Student: What is the target?

Tutor: Hfq, an RNA-binding protein from Lihuaxuella thermophila. The site spans several strands, nearby loops and one helix residue.

Student: The target sequence is: MKNLQSIFLNQLRTRRTLVTIYLMNGFQFRGVIVGFDTFTLTVQITGGKQQLIYKHAISTIIPAEPVSMGQEPGEG

The starting antibody Fv is: VH: QVQLQESGPGLVKPSETLSLTCTVSGYSITSASYWNWIRQPFGKGLEWMGYIDFIGYKQFNPSLKNRVTISRDTSKNQFSLKLSSVTAADTAVYYCARQTLSLRMDYWGQGTTVTVSS VL: DIQMTQSPSSLSASVGDRVTITCRASQDILRGVNWYQQKPGKAPKLLIYYAKNLQSGVPSRFSGSGSGTDYTFTISSLQPEDIATYFCQQTVSALTTFGGGTKLEIK

Here is the predicted structure of the unmutated complex.
Amino acid sequence: MKNLQSIFLNQLRTRRTLVTIYLMNGFQFRGVIVGFDTFTLTVQITGGKQQLIYKHAISTIIPAEPVSMGQEPGEG
Amino acid sequence: QVQLQESGPGLVKPSETLSLTCTVSGYSITSASYWNWIRQPFGKGLEWMGYIDFIGYKQFNPSLKNRVTISRDTSKNQFSLKLSSVTAADTAVYYCARQTLSLRMDYWGQGTTVTVSS
Amino acid sequence: DIQMTQSPSSLSASVGDRVTITCRASQDILRGVNWYQQKPGKAPKLLIYYAKNLQSGVPSRFSGSGSGTDYTFTISSLQPEDIATYFCQQTVSALTTFGGGTKLEIK
């Protein structure tokens, strides 16, 4: 069974969905997840800049539109 | 059935503090949303003033930063705006609005006109 | 601070026409744009969120598109009830900003 976190993050990455990321300290910022691994996310923000964020610093990731979880593409 | 309603004095004297309250029904202000104030001078565009969010974190328009206070009263399901040291330039229709965590301002109050005059 | 330049500032069109309104952001807003309709004397009403998604209860003649700094709002076939002022809004920043508005009239 696939990890729900990986499915969620990969949908956001491949669709380049704008997200709001809340940090554990209450800070929030918005950007597009462009990559991730076991411990980190890389987020593109406005102005052509990127940030590496450690997953343990994140409280919540909120997409600007719904994420399709576990949906399979049709044949053909 | 989310409804927002602005209330407060329609006339404020120059140099005084404008004070408005938004009463929210059909939805708790401590539920996941941002609670915004927006104003619109007659015949002009919309100016975002600031918000207080569901955990009490605040953000303000930098052009108004030193004059704006936003607060909430969770027991009355209300959030409020204070704008200090007003001038005629602060005459506008003032709106409160809910912004969802998906960033939509989907519910607005009807607006209340505040005139700054002697 | 992200500026939203909306054009045109006013527009006159006939019923049935296709109407196009644009917003240009001062920097990439990552499709974080909403569109609102405001009828005279009324609060704004959300029509389109996150560049292209239609808000519930909004007619399908309204649509949005764009990426980067350039975004477009379209009414596919103008109706008499669409007389209003239309605003874009960027939401990529917590310091949200609105476009200057487009006043739409029926000729």
């Amino acid at each position: 069974m696939k990890n729900l976190q990986s499915i969620f993050l990969n949908q956001l990455r491949t669709r380049r969905t704008l997200v709001t990321i809340y940090l554990m300290n209450g800070f929030q910022f918005r950007g597009v997840i462009v990559g991730f691994d076991t411990f980190t996310l890389t987020v593109q923000i406005t102005g052509g800049k990127q940030q590496l964020i450690y997953k343990h610093a994140i409280s919540t990731i909120i997409p600007a539109e719904p994420v399709s979880m576990g949906q399979e593409p049709g044949e053909g | 059935q989310v409804q927002l309603q602005e209330s407060g004095p329609g006339l404020v004297k120059p140099s005084e503090t404008l004070s408005l309250t938004c009463t929210v029904s059909g939805y708790s202000i401590t539920s996941a949303s941002y609670w915004n104030w927006i104003r619109q001078p007659f015949g002009k565009g919309l100016e975002w003033m600031g918000y207080i969010d569901f955990i009490g974190y605040k953000q303000f328009n930098p052009s108004l930063k030193n004059r704006v206070t936003i607060s909430r009263d969770t027991s009355k399901n209300q959030f409020s705006l204070k704008l200090s040291s007003v001038t005629a330039a602060d005459t506008a229709v003032y709106y409160c609005a809910r912004q969802t965590l998906s960033l939509r301002m989907d519910y607005w109050g009807q607006g209340t006109t505040v005139t700054v005059s002697s | 601070d992200i500026q939203m330049t909306q054009s045109p500032s006013s527009l006159s069109a006939s019923v049935g026409d296709r109407v196009t309104i644009t917003c240009r952001a001062s920097q990439d807003i990552l499709r974080g744009v909403n569109w609102y309709q405001q009828k005279p004397g009324k609060a704004p009403k959300l029509l389109i969120y996150y560049a292209k998604n239609l808000q519930s209860g909004v007619p399908s003649r309204f649509s949005g598109s764009g990426s980067g700094t350039d975004y477009t709002f379209t009414i596919s076939s103008l109706q008499p009830e669409d007389i209003a002022t239309y605003f874009c809004q960027q939401t990529v920043s917590a310091l949200t900003t609105f476009g200057g508005g487009t006043k739409l009239e029926i000729k």

Tutor: All structures and binding outcomes here come from computation, not measurement. H: and L: mark the binder's heavy and light chains, and target residues have no prefix. Numbering runs sequentially along each chain. Each variant is compared with the parent, the best design so far.

Student: L:G32 grazes L18, and L:N53 hydrogen-bonds to E65. Do L:G32M and L:N53H weaken or strengthen the grip?

Tutor: They are predicted to weaken it greatly, and no reliable pose emerges. Methionine may not fit where glycine sat, but either edit could be responsible.

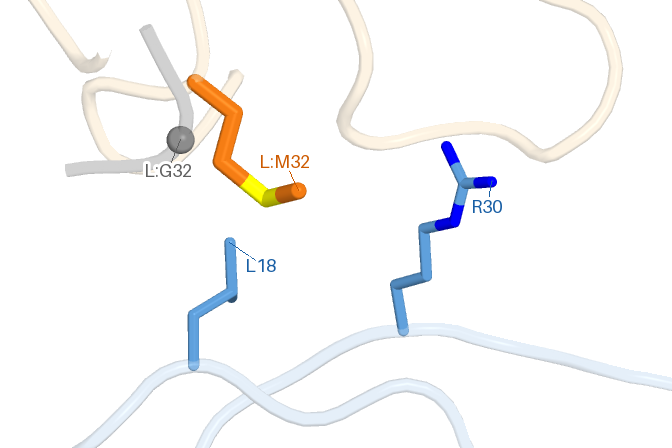
L:G32M near L18 and R30, with the old side chain gray, the new one orange and target residues blue. Each close-up shows one of several predicted models, with close polar atoms joined by dashes; the text counts only contacts that most of the models share.

Student: L:Q27 hydrogen-bonds to the G47 backbone, and L:V92 rests against T46. Are L:Q27G and L:V92Y likely to strengthen binding?

Tutor: No, predicted binding falls sharply, with no convincing complex. Glycine cannot supply the side-chain bond, and tyrosine may crowd T46.

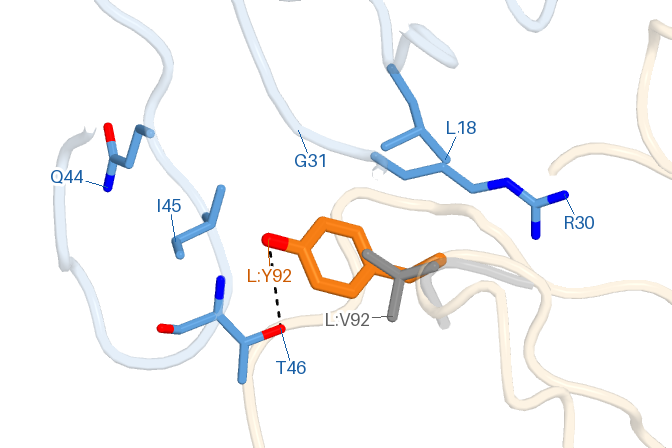
L:V92Y beside T46, with L18 and R30.

Student: L:R31 hydrogen-bonds to the backbones of R15 and R16. Say L:R31Y, with L:V92A beside T46, would impair recognition. True?

Tutor: True, severely so in the prediction, and the binder's placement becomes uncertain. Tyrosine probably cannot reproduce arginine's backbone bonds, though this pair isolates neither edit.

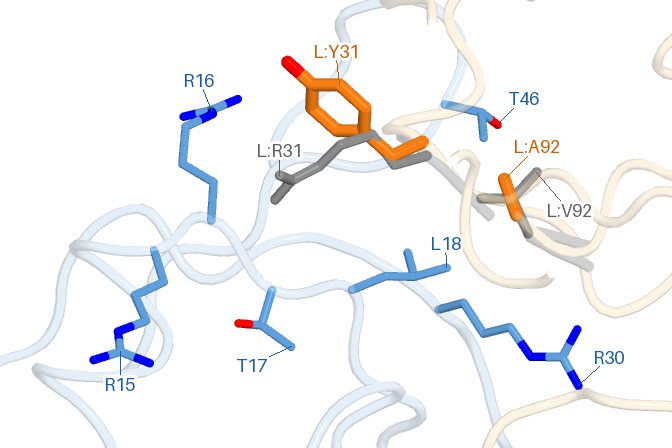
L:V92A and L:R31Y with R15, R16, L18 and T46.

Student: H:L103 lies against R30, and L:L30 against L18, G31, V32 and I45. Are H:L103I and L:L30I tolerated without loss of affinity?

Tutor: No, much of the predicted affinity goes, along with any dependable pose. Isoleucine branches nearer the backbone than leucine, so shape may matter at one or both positions.

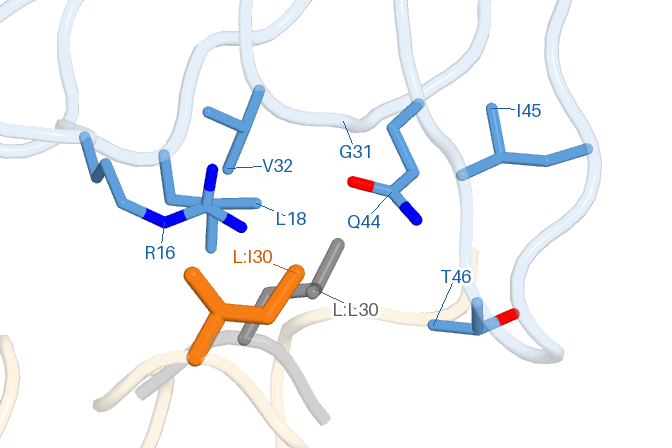
L:L30I among L18, G31, V32 and I45.

Student: Framework residue L:Y49 brushes A64. L:Y50 contacts T17, L18, A64 and E65, and bonds to the L18 backbone. If the parent acquires L:Y49S and L:Y50K, where does binding move?

Tutor: Steeply downward, in the prediction, with no trustworthy pose. Losing the broad ring of L:Y50 is the likelier cause.

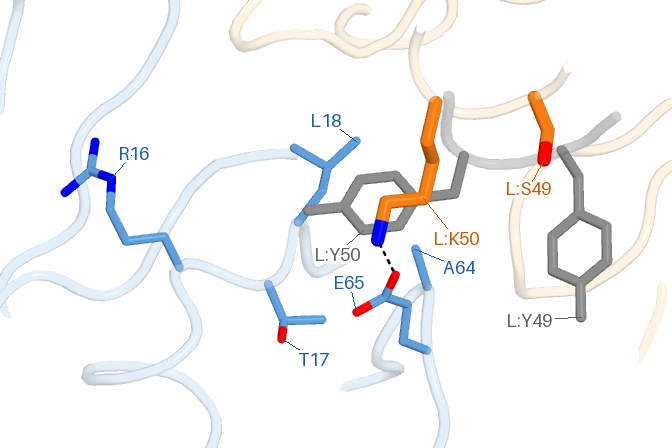
L:Y50K and L:Y49S with T17, L18, A64 and E65.

Student: L:K52 forms a salt bridge with E65. Do L:K52W and, at that same tyrosine, L:Y50R weaken or strengthen the grip?

Tutor: They weaken the modelled grip. L:R50 bridges to E65 and bonds to the A64 backbone, but leaves T17 and L18, while L:W52 makes no lasting contact. H:Y34 also loses Q28. The new bonds, including some elsewhere, apparently do not cover the losses.

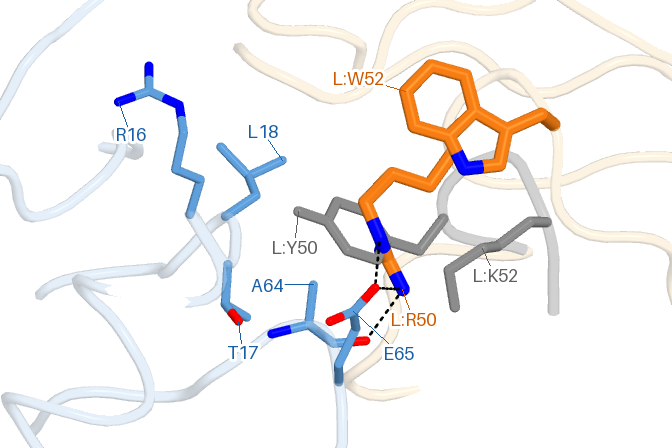
L:Y50R and L:K52W with L18, A64 and E65.

Student: H:Y57 only skims F27 and Q28. Is H:Y57R likely to strengthen binding?

Tutor: Yes, predicted binding improves, and this becomes the parent. H:R57 lies against Y22 and hydrogen-bonds to the G26 backbone. Its long, flexible side chain probably reaches a carbonyl that tyrosine could not.

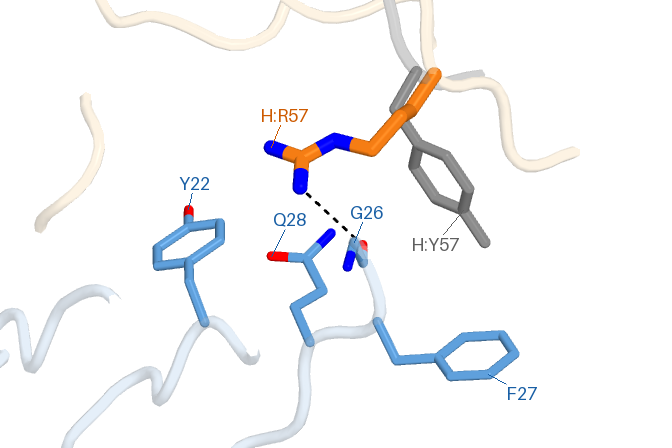
H:Y57R near Y22, G26, F27 and Q28.

Student: H:Y34 hydrogen-bonds to Y22 and Q28. Say H:Y34T, with L:R31Y at the R15 and R16 backbone contact, would impair recognition. True?

Tutor: True, modelled recognition suffers badly and no credible pose remains. Threonine is probably too short for those bonds, but L:R31Y could account for the loss too.

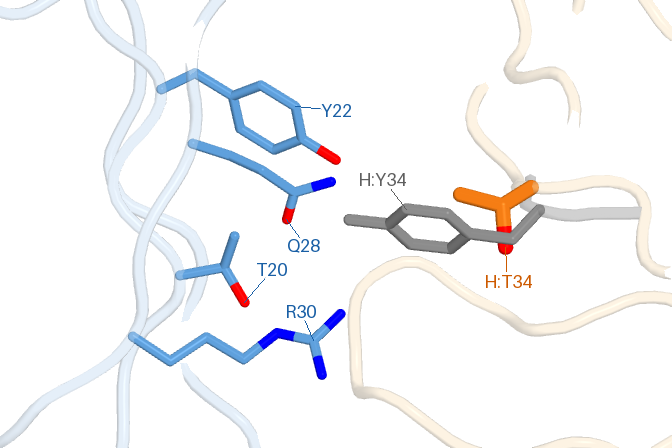
H:Y34T with T20, Y22, Q28 and R30.

Student: L:T91 bonds to R30 through its own backbone. Is L:T91D tolerated without loss of affinity?

Tutor: No, predicted affinity drops. L:D91 keeps that bond and adds a salt bridge to R30, yet L:S93 loses its bond to R30 and H:R57 its bond to G26. The charge may disturb the surrounding network more than it helps.

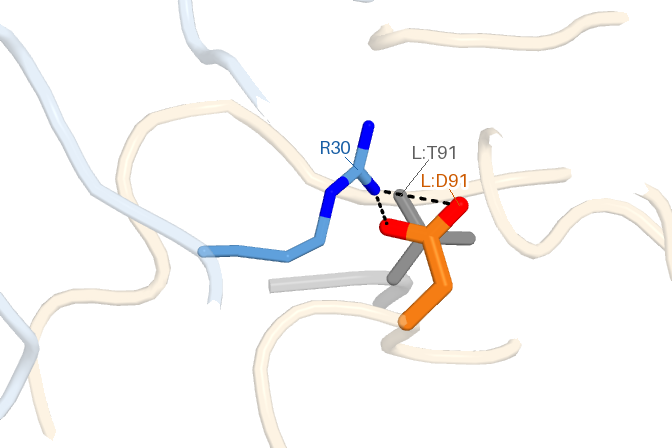
L:T91D beside R30.

Student: If the parent acquires L:R31H at the R15 and R16 contact, and L:G32R at the edge of L18, where does binding move?

Tutor: Far downward, by prediction. L:R32 reaches L18 and bridges to E65, but L:H31 holds nothing steadily. The pose shifts, and H:Y34 trades its bonds to Y22 and Q28 for one to T20. A lost anchor or added bulk could explain the shift.

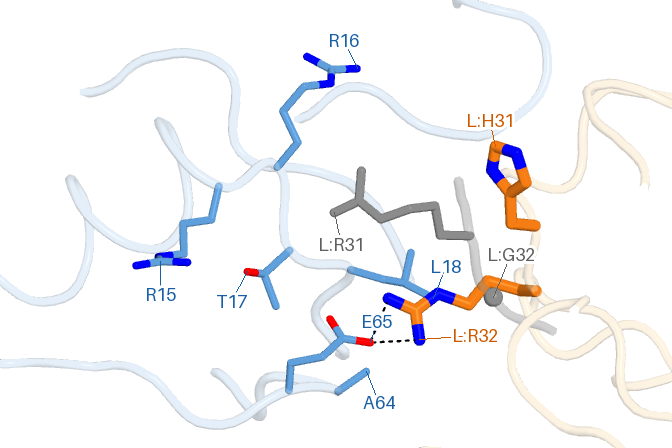
L:G32R and L:R31H with R15, R16, L18 and E65.

Student: Does L:R31F alone, replacing the arginine bonded to R15 and R16, weaken or strengthen the grip?

Tutor: It greatly weakens the computed grip. L:F31 finds no stable contact, and L:L30 slips off G31. This single edit suggests that the backbone there needs hydrogen-bond donors, which phenylalanine's ring lacks.

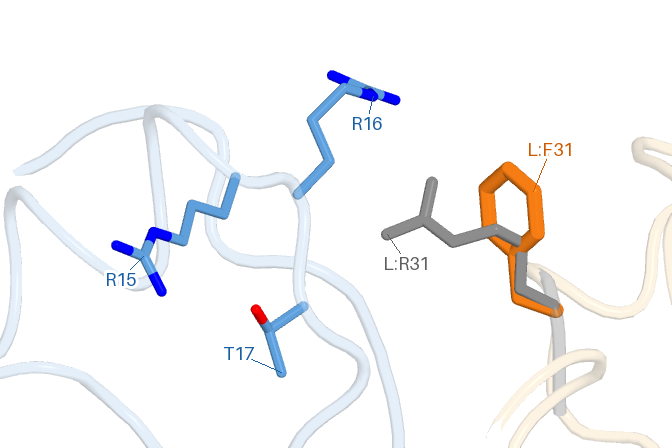
L:R31F near R15, R16 and T17.

Student: L:L30 sits on the patch around L18 and V32, and L:V92 on T46. Are L:L30Y and L:V92A likely to strengthen binding?

Tutor: Yes, predicted binding rises, and both join the parent. L:Y30 covers L18, V32 and T46. L:A92 touches L18 and T46, and its backbone bonds to T46. Alanine may let the loop approach and leave room for the ring, though neither edit is isolated. The earlier loss with L:V92A now points toward its partner, L:R31Y.

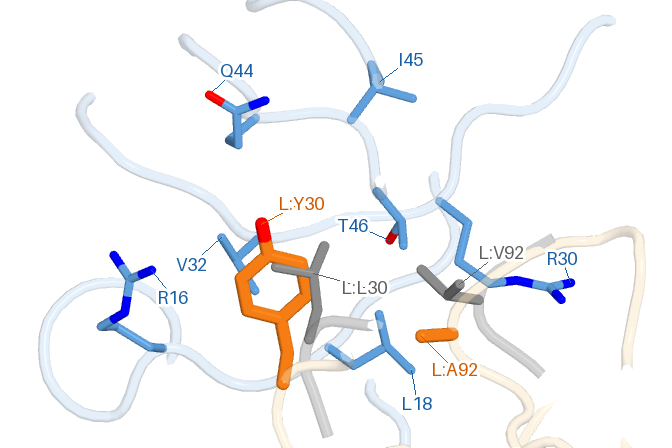
L:L30Y and L:V92A with L18, V32 and T46.

Student: L:Y30 now rests on L18, V32 and T46. Say L:Y30R would impair recognition. True?

Tutor: True, the predicted loss is large, with no well-defined complex. A charged group probably suits this mostly hydrophobic patch poorly, especially with the target's R16 nearby.

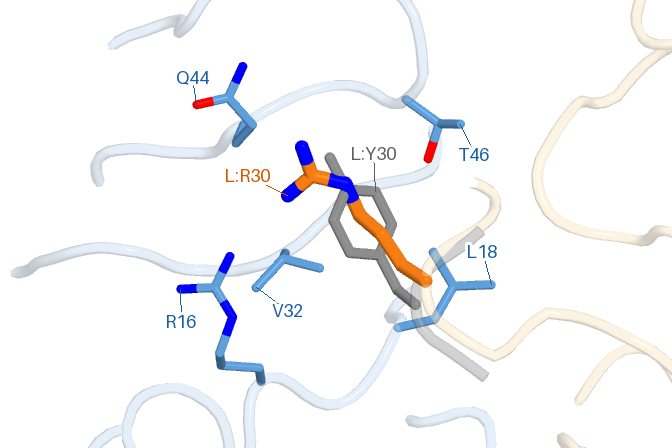
L:Y30R with R16, L18, V32 and T46.

Student: H:L103 leans on R30, and L:R31 holds the R15 and R16 backbones. Are H:L103D and L:R31W tolerated without loss of affinity?

Tutor: No, predicted affinity falls heavily and the pose is unresolved. Every ring tried at L:31 accompanies a large drop, so this says little about the aspartate.

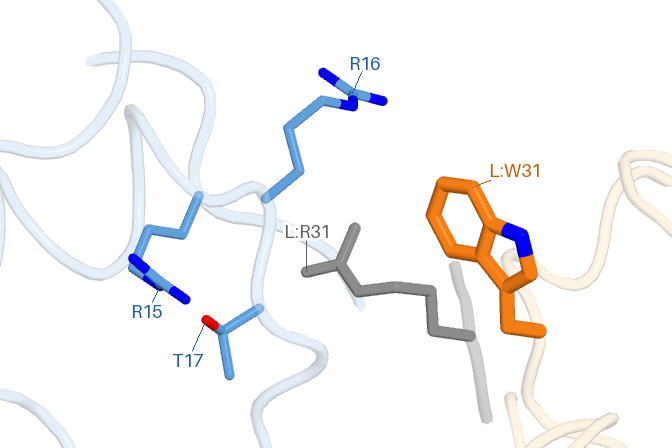
L:R31W near R15, R16 and T17.

Student: H:L101 contacts I62, and L:Y30 covers L18, V32 and T46. If the parent acquires H:L101E and L:Y30L, where does binding move?

Tutor: Downward, in the prediction. H:E101 still touches I62, placing a charge by a hydrophobic side chain. L:L30 contacts L18, V32 and I45, while L:A92 loses L18 and its bond to T46. That suggests tyrosine and alanine cooperate, although the glutamate may contribute to the drop.

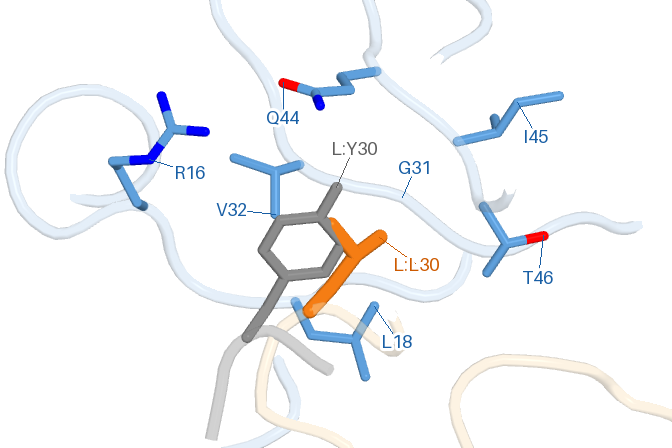
L:Y30L among L18, V32, I45 and T46.

Student: H:I55 has no regular target contact, and L:N53 hydrogen-bonds to E65. Do H:I55N and L:N53Y weaken or strengthen the grip?

Tutor: They strengthen the predicted grip, and both are kept. L:Y53 both bonds to E65 and lies against it, and L:R31 takes over the E65 salt bridge from L:K52. H:N55 still holds nothing steadily, so the tyrosine is the likelier contributor, though it is not tested alone.

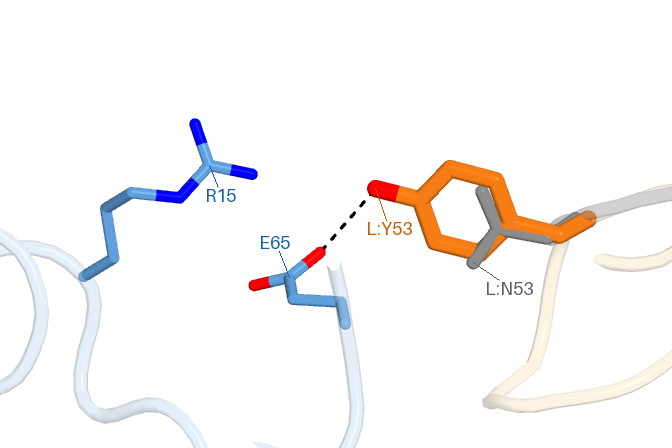
L:N53Y with E65 and R15.

Student: Which design is best overall?

Tutor: That last variant, carrying H:I55N, H:Y57R, L:L30Y, L:N53Y and L:V92A. Its modelled interface is confident, and its predicted binding is far better than the start's.

Its sequence is: VH: QVQLQESGPGLVKPSETLSLTCTVSGYSITSASYWNWIRQPFGKGLEWMGYIDFNGRKQFNPSLKNRVTISRDTSKNQFSLKLSSVTAADTAVYYCARQTLSLRMDYWGQGTTVTVSS VL: DIQMTQSPSSLSASVGDRVTITCRASQDIYRGVNWYQQKPGKAPKLLIYYAKYLQSGVPSRFSGSGSGTDYTFTISSLQPEDIATYFCQQTASALTTFGGGTKLEIK

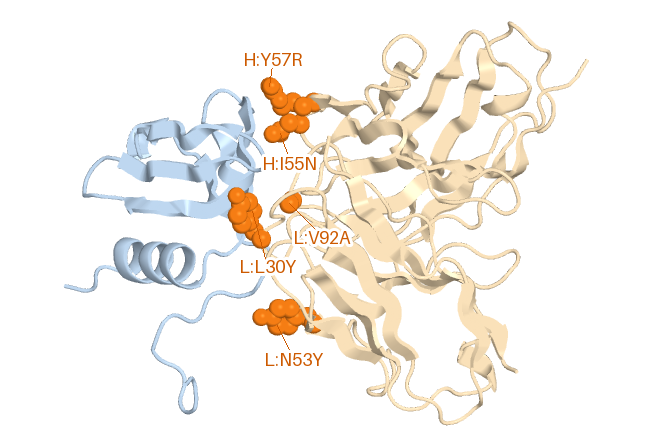
The final complex, with the target pale blue, the binder pale orange and side chains that differ from the start as orange spheres.

Student: What does this target want from a binder?

Tutor: The predictions favor long hydrogen-bond donors facing its backbone: arginine at L:31 for R15 and R16, and at H:57 for G26. They favor tyrosine at L:30 over L18, V32 and T46, paired with a small alanine at L:92. Tyrosines also suit L:50 and L:53 around E65, and H:34 among Y22, Q28 and R30.

The best design also keeps L:Q27 bonded to G47, the L:S93 backbone bonded to R30, and leucines at H:101 and H:103 against I62 and R30, though none is tested alone.

The predictions argue against rings at L:31, arginine at L:30 and aspartate at L:91. Less certainly, since those edits come in pairs, they disfavor bulk at L:32 and positive charge at L:50. A new salt bridge seems a poor trade when it costs established packing and backbone bonds.